# Fitting a nanobody to a Roadblock/LAMTOR2 domain

A protein surface that mixes greasy side chains with charged ones poses an awkward problem: a binder has to cover the hydrocarbon without stripping water from charges it cannot satisfy. The target here, a bacterial Roadblock/LAMTOR2 domain-containing protein, presented such a surface to a nanobody. All structures and binding changes below were predicted by computation, and none was observed experimentally.

Target sequence: MTINTAKLESILQNFVTGASDVQGAALVSPDGLPLASSLPGEMDEERVSAMSAAMLSLGERIGSELARGFLDRIFVEGDQGYGILTNCGEYAVLLVLASKAAKQGVLMLEIKRVIPELKAALN

Starting nanobody: QLQLVESGGGLVQAGGSMRLSCAASGSIIGQPMGWHRQAPGKQRELVAAILGGITKYDDSVKGRFTISRDNTKNTVYLQMNSLKVEDTAVYYCARDYMGGRGVVYWGQGTQVTVSS

Predicted complex (target, then binder):
């Protein structure tokens, strides 16, 4: 698989700037390798990617051990905003960071719209 | 990187049974695993997924196929019963995630051919 990092970063940057309540996005391999990102400058891409993979692994374990089934997505809600981890194709997961002002339905729709672009660029 | 090697494929008559094995080069404990298949001219599709004690199957194989694992042997199995001609495909073992919606590693595949 050959990854066009510049194309992926362009898609992510457009997604982050085009959605008024999205503050960052990162595309991460399931084992924690950074693939592309558009993150605030103080955030470390490698650290964010490792945290995303750890979260994926724990979420899958919760699904199996607590009988919630196979993981669809992880949604983290804090007092400063949201973190959403979802599948983005065969080799990647997408982490989206959103402000507390985000309307969850709109946010999920915007995520749904960007995933096909990212999937196409991953091929 | 975890290497996956499938075995057990071959030719079988419709209505017959076959068991596929997938040997992993390292521990599969806590790892989501799956079987996928690719029929001629079609896209690769999930057949079955397993994570711990939970399993999931494509509707076309429910009741006929059983995925299982032996963690002490680092092996995943696919028991295929009541085989149909439309089950003819290359079957791939995978370390996958999110119930087979994505794949980290593929095996090289094993051919299953079901004759009428």
């Amino acid at each position: 698989m050959t990854i066009n990092t510049a194309k992926l970063e362009s898609i992510l940057q457009n997604f982050v700037t085009g959605a008024s309540d999205v503050q960052g996005a990162a595309l991460v391999s399931p084992d924690g390798l950074p693939l592309a990102s558009s993150l605030p400058g103080e955030m470390d891409e490698e650290r964010v990617s490792a945290m995303s993979a750890a979260m994926l692994s724990l979420g899958e374990r919760i699904g199996s051990e607590l009988a919630r089934g196979f993981l669809d997505r992880i949604f983290v809600e804090g007092d400063q905003g949201y973190g959403i981890l979802t599948n983005c194709g065969e080799y990647a997961v997408l982490l989206v960071l959103a402000s507390k002002a985000a309307k969850q339905g709109v946010l999920m729709l915007e995520i749904k719209r960007v995933i096909p672009e990212l999937k196409a660029a991953l091929n | 990187q975890l290497q996956l090697v499938e075995s057990g494929g071959g030719l079988v008559q419709a209505g017959g049974s076959m068991r596929l094995s997938c040997a992993a080069s390292g521990s599969i404990i806590g790892q989501p695993m799956g079987w996928h298949r690719q029929a001629p001219g079609k896209q690769r599709e999930l057949v079955a997924a397993i994570l711990g004690g939970i399993t999931k199957y494509d509707d076309s194989v429910k009741g006929r196929f059983t995925i299982s694992r032996d963690n002490t042997k680092n092996t995943v199995y696919l028991q295929m019963n009541s085989l149909k001609v439309e089950d003819t495909a290359v079957y791939y073992c995978a370390r996958d995630y999110m119930g087979g919606r994505g794949v980290v590693y593929w095996g090289q595949g094993t051919q299953v051919t079901v004759s009428s």

Residues are numbered sequentially along each chain, without an antibody scheme. Each variant was built on the best design so far, the incumbent, and compared with it.

## CDR2 and the CDR3 aromatic

With K56F, the nanobody was predicted to bind less tightly. Its CDR2 residue Lys56 had rested against target Phe70. A second ring might seem a natural partner, but the variant could not be placed reliably, leaving the loss unexplained.

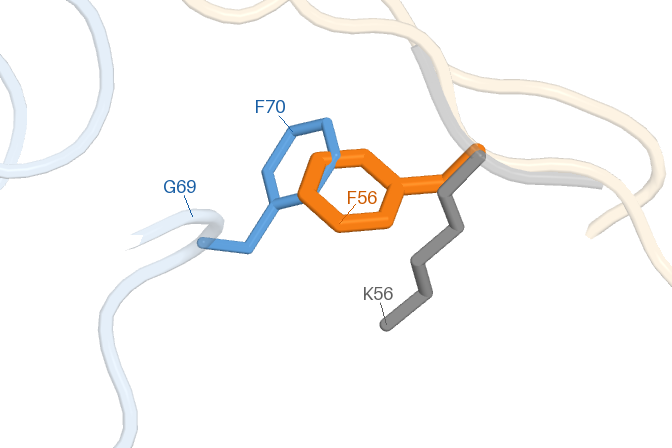
K56F overlaid on the earlier pose near target Gly69 and Phe70, with the old side chain gray, the new one orange and target residues blue. Throughout, dashed lines are the polar contacts of just the one model drawn; some don't hold up in repeat predictions, and the text doesn't count them.

Versus the incumbent, L51A+Y97F bound better in the model, and both mutations were kept. In CDR2, Ala51 still touched target Ser64 and Phe70 but left Glu60, which binder Pro32 now reached. In CDR3, Phe97 gave up tyrosine's hydrogen bonds to the target backbone at Gly89, Glu90 and Ala92. It nestled against Glu90, Tyr91 and Ala92 while retaining Pro30, Leu56 and Val93. Binder Trp106 lost its hydrogen bonds to target Glu90 and Tyr91. This variant alone could not apportion the credit.

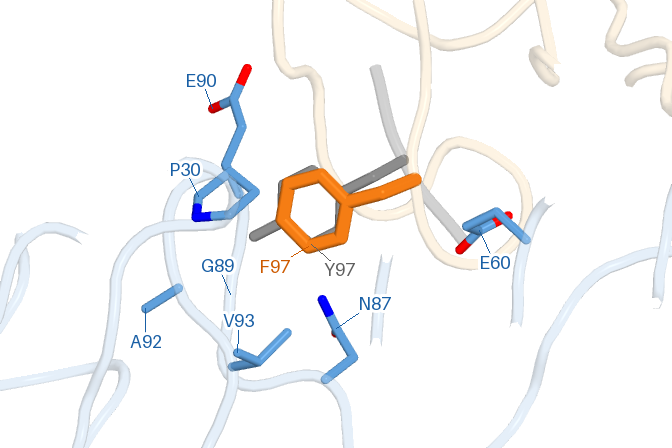
Y97F among target Pro30, Glu90, Ala92 and Val93.

## The edges of the loops

G102K brought a large predicted decline. Gly102 in CDR3 had grazed target Asn87, Gly89 and Glu90, and the variant had no dependable binding geometry. Despite the nearby acid, there may have been too little room for lysine.

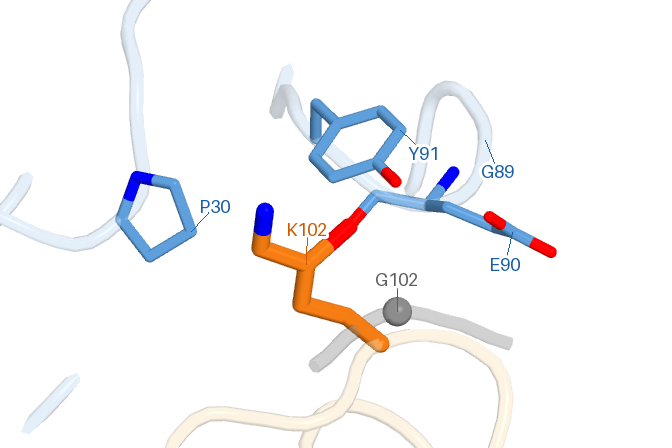
G102K beside target Pro30, Gly89, Glu90 and Tyr91.

With G30L+K56W, modelled binding was far weaker. Gly30 in CDR1 had skimmed the target helix around Arg61 and Ser64, while binder Lys56 lay against target Phe70. Both mutations added bulk, but without a trustworthy complex neither could be singled out.

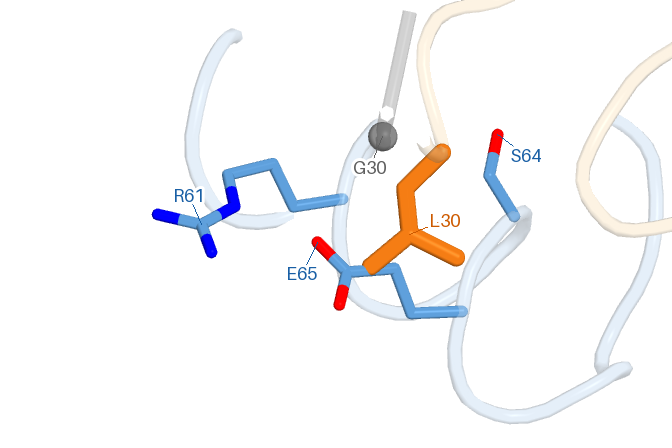
G30L overlaid on the earlier pose near target Arg61, Ser64 and Glu65.

Against the incumbent, G53S was predicted to bind about equally well, and it was not kept. Neither residue at this CDR2 position touched the target consistently. Elsewhere, binder Met98 lost contact with target Leu71 at no evident cost.

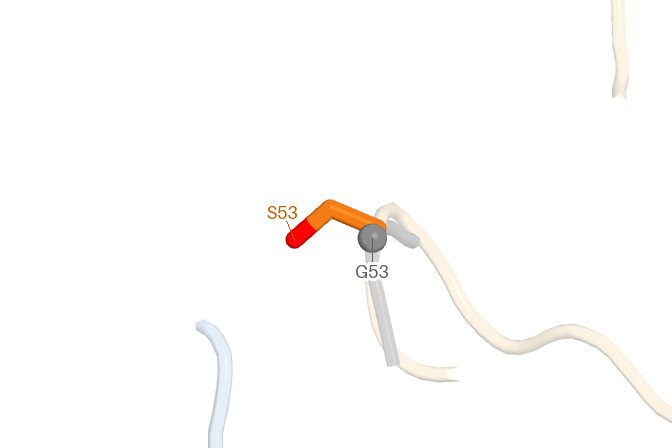
G53S, with no target residue close enough to draw.

R95Y produced a steep decline in computed binding. Arg95, at the base of CDR3, had only brushed target Glu60, and the variant found no convincing placement. The arginine may have complemented the acidic surface or supported its own loop.

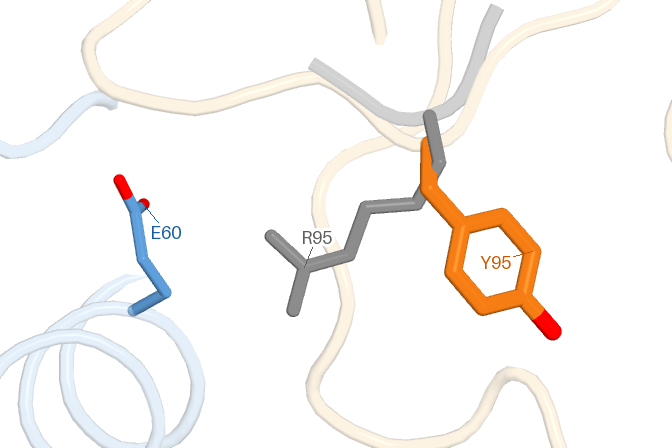
R95Y near target Glu60.

With I50V+K56W, the nanobody was expected to bind far less tightly. Binder Ile50 had lain at the fringe of target Phe70, with Lys56 directly against it. As with every aromatic substitution at position 56, the complex became uncertain, hinting that flexible lysine fitted better, although I50V may have contributed.

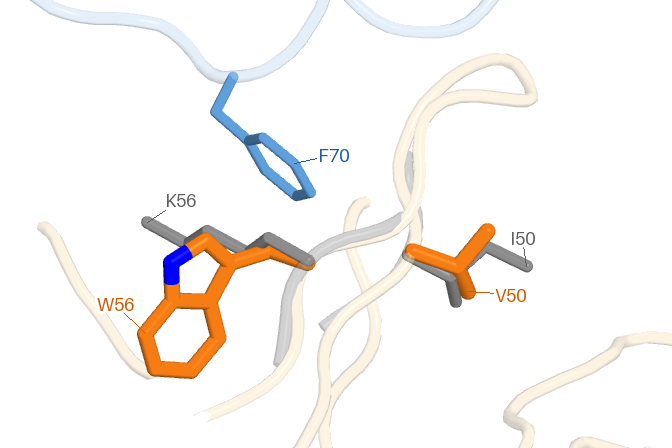
I50V+K56W overlaid on the earlier pose near target Phe70.

## CDR1 and the helix glutamate

Compared with the incumbent, P32T bound better in the prediction and was carried forward. Binder Pro32 had merely leaned on target Glu60, whereas Thr32 hydrogen-bonded to it and also touched Phe70. Threonine offers a hydroxyl for a carboxylate and a methyl for a ring, which plausibly suited this mixed spot. Binder Trp106 regained its bond to target Tyr91, while binder Ile54 left target Ala67.

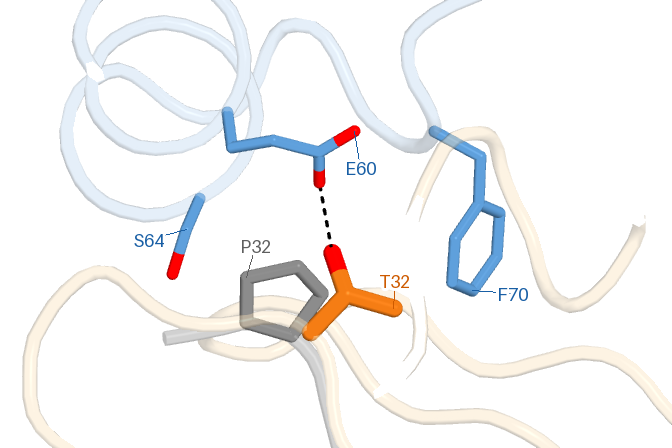
P32T with target Glu60, Ser64 and Phe70.

## CDR3 and the hydrophobic patch

F97Y led to a large predicted decline. Binder Phe97 had contacted target Pro30, Leu56, Glu90, Ala92 and Val93. Tyrosine kept Pro30 and Leu56 but traded the rest for Glu60, and binder Arg101 lost its hydrogen bond to the target's Leu71 backbone. This reversal isolated the hydroxyl, which was probably costly to bury here, and suggested that Y97F had helped earlier.

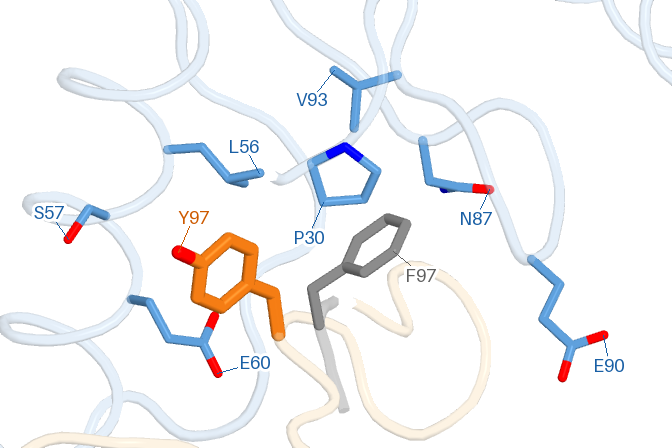
F97Y among target Pro30, Leu56, Glu60 and Val93.

With G102V, computed binding was weaker. Valine pressed against target Pro30, Asn87 and Tyr91, but binder Phe97 lost target Glu90 and Val93, and the Trp106 bond to target Tyr91 disappeared. Together with G102K, this suggested that a side chain here crowded its neighbours or strained the loop.

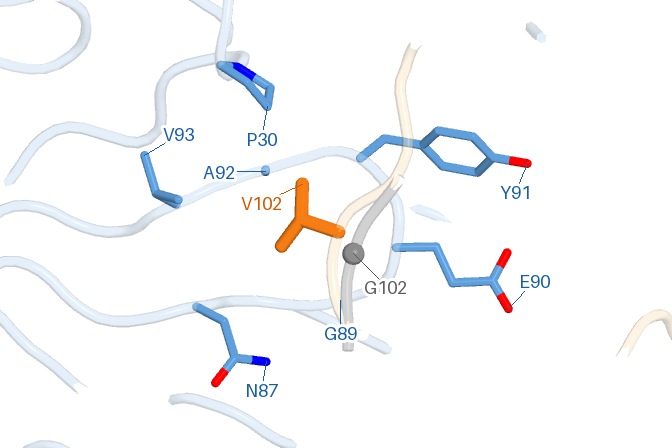
G102V beside target Pro30, Asn87, Glu90 and Tyr91.

## CDR2 beside the helix

Versus the incumbent, A51S bound far worse in the model. Binder Ala51 had touched target Ser64 and Phe70, while serine retained only Phe70. That small contact change did not explain so large a drop.

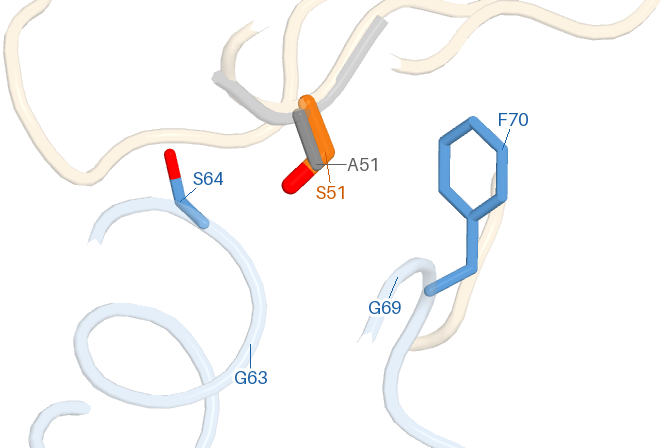
A51S near target Gly63, Ser64, Gly69 and Phe70.

I29S+A51S also gave a large predicted decline. In CDR1, Ser29 lost isoleucine's glancing contacts with target Arg61 and Glu65. Binder Ser51 again left target Ser64, and Arg101 lost its bond to the target's Leu71 backbone. Since A51S had fared badly alone, the role of I29S remained unclear.

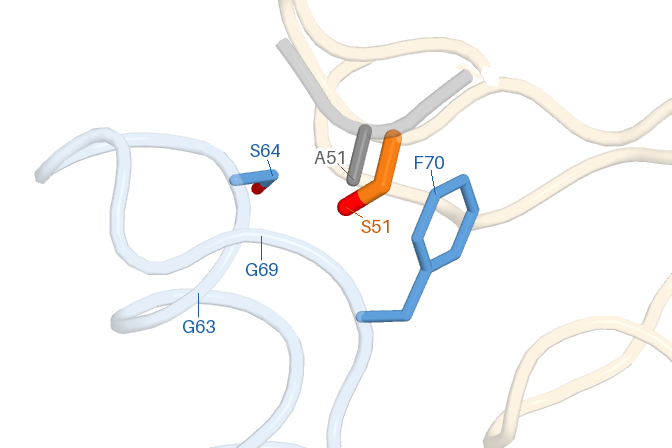
A51S in the double mutant, near target Ser64 and Phe70.

## The flanks of CDR3 and CDR2

With V104M, the nanobody was predicted to bind more tightly, and this became the incumbent. Both CDR3 side chains lay against target Pro30, but the longer, more flexible methionine may have fitted its ring better. Binder Ile54 regained target Ala67, while Phe97 lost target Glu90 and Trp106 lost its bond to target Tyr91, so the contacts gave no clear explanation.

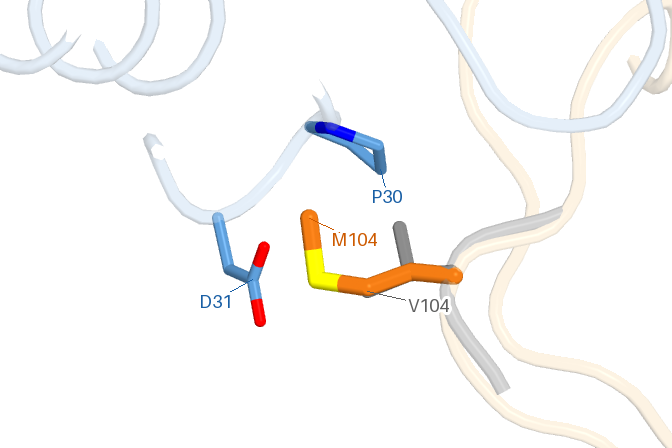
V104M beside target Pro30 and Asp31.

Against the incumbent, G52F was modelled as binding far worse. The backbone of binder Gly52 had hydrogen-bonded to target Ser64. Phenylalanine replaced that bond with packing against Ser64 and Glu65, and binder Ala51 lost its own contact with Ser64. Glycine probably let CDR2 approach the helix closely.

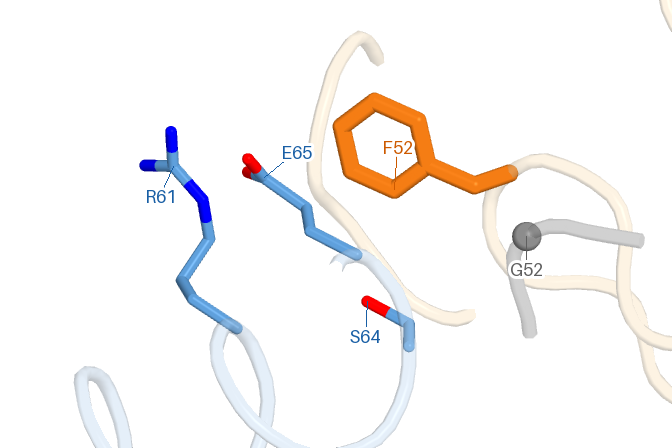
G52F near target Arg61, Ser64 and Glu65.

A51S+D96L yielded a predicted improvement, and both mutations were kept. Binder Ser51 again touched target Phe70 without Ser64, and CDR3 position 96 only grazed target Glu60 before and after. Removing a negative charge near that glutamate may have eased repulsion. The earlier A51S result pointed toward D96L, but D96L was never tried alone and the background now included Met104.

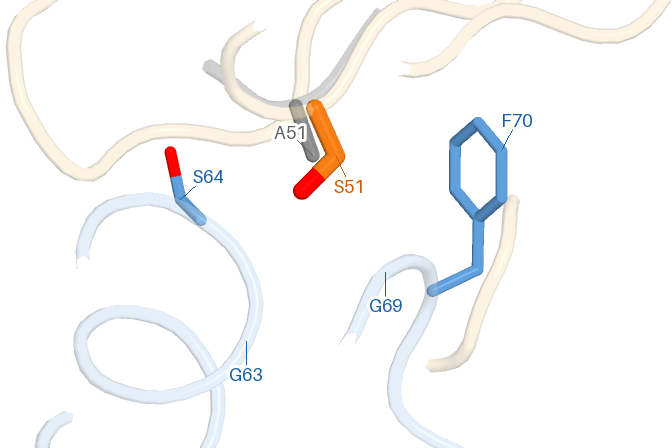
A51S with target Gly63, Ser64, Gly69 and Phe70.

## Along the helix and the Glu90 loop

With F97H, predicted binding was far weaker. Histidine kept target Pro30 and Leu56 and gained a hydrogen bond to the Glu90 backbone, but lost phenylalanine's contacts with Glu60, Tyr91, Ala92 and Val93. As with tyrosine, a more polar ring seemed poorly matched to this patch.

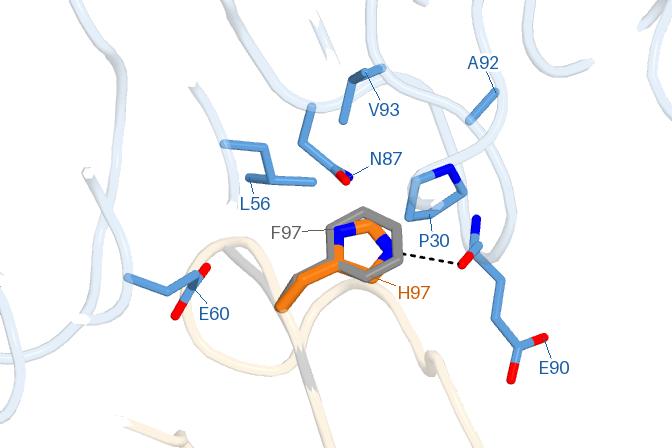
F97H among target Pro30, Leu56, Glu90 and Val93.

Versus the incumbent, S51R+V103Y bound far worse in the calculation. Binder Arg51 left target Phe70 to hydrogen-bond with Ser64 and the Glu60 backbone. In CDR3, Tyr103 kept valine's backbone bond to target Glu90 and added a further hydrogen bond. Meanwhile, binder Thr32, Gly52 and Arg101 lost their respective bonds to target Glu60, Ser64 and Leu71. The new bonds apparently displaced established ones, though neither mutation was isolated.

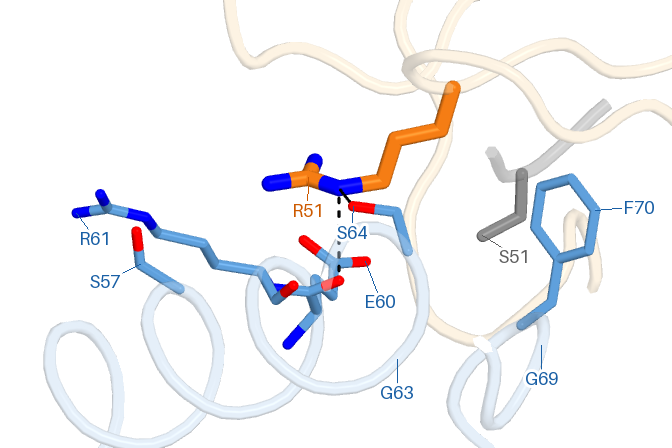
S51R near target Glu60, Ser64 and Phe70.

## The assembled interface

The best design came from the A51S+D96L variant. It differed from the start by P32T+L51S+D96L+Y97F+V104M and was predicted to bind far better.

Final nanobody: QLQLVESGGGLVQAGGSMRLSCAASGSIIGQTMGWHRQAPGKQRELVAAISGGITKYDDSVKGRFTISRDNTKNTVYLQMNSLKVEDTAVYYCARLFMGGRGVMYWGQGTQVTVSS

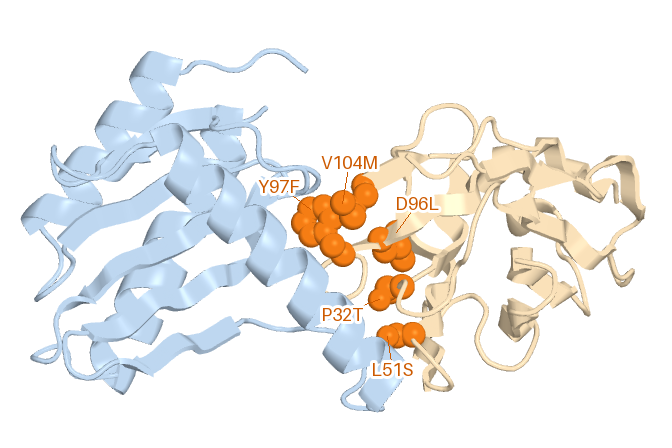
The final complex, with the target pale blue, the binder pale orange and side chains that differ from the start as orange spheres.

The predictions favored a hydrophobic centre in CDR3: Phe97 against target Pro30, Leu56 and Val93, Met98 against Leu56, Leu71 and the neighbouring strand, and Met104 on Pro30. Around it, binder Thr32 hydrogen-bonded to target Glu60, Arg101 formed a salt bridge with target Asp72, and the backbones of Gly52 and Val103 bonded to target Ser64 and Glu90. Met98 and Arg101 were never varied, so their importance rested on contacts alone.

Target Phe70 was covered by binder Thr32, Ala49, Ser51, Ile54 and Lys56. The favored designs had a small residue at position 51, though serine advanced only alongside Leu96. The predictions argued against polar rings at binder position 97, aromatics at 56, tyrosine in place of Arg95, and added bulk at Gly52 or Gly102, even where the new side chain made contacts of its own.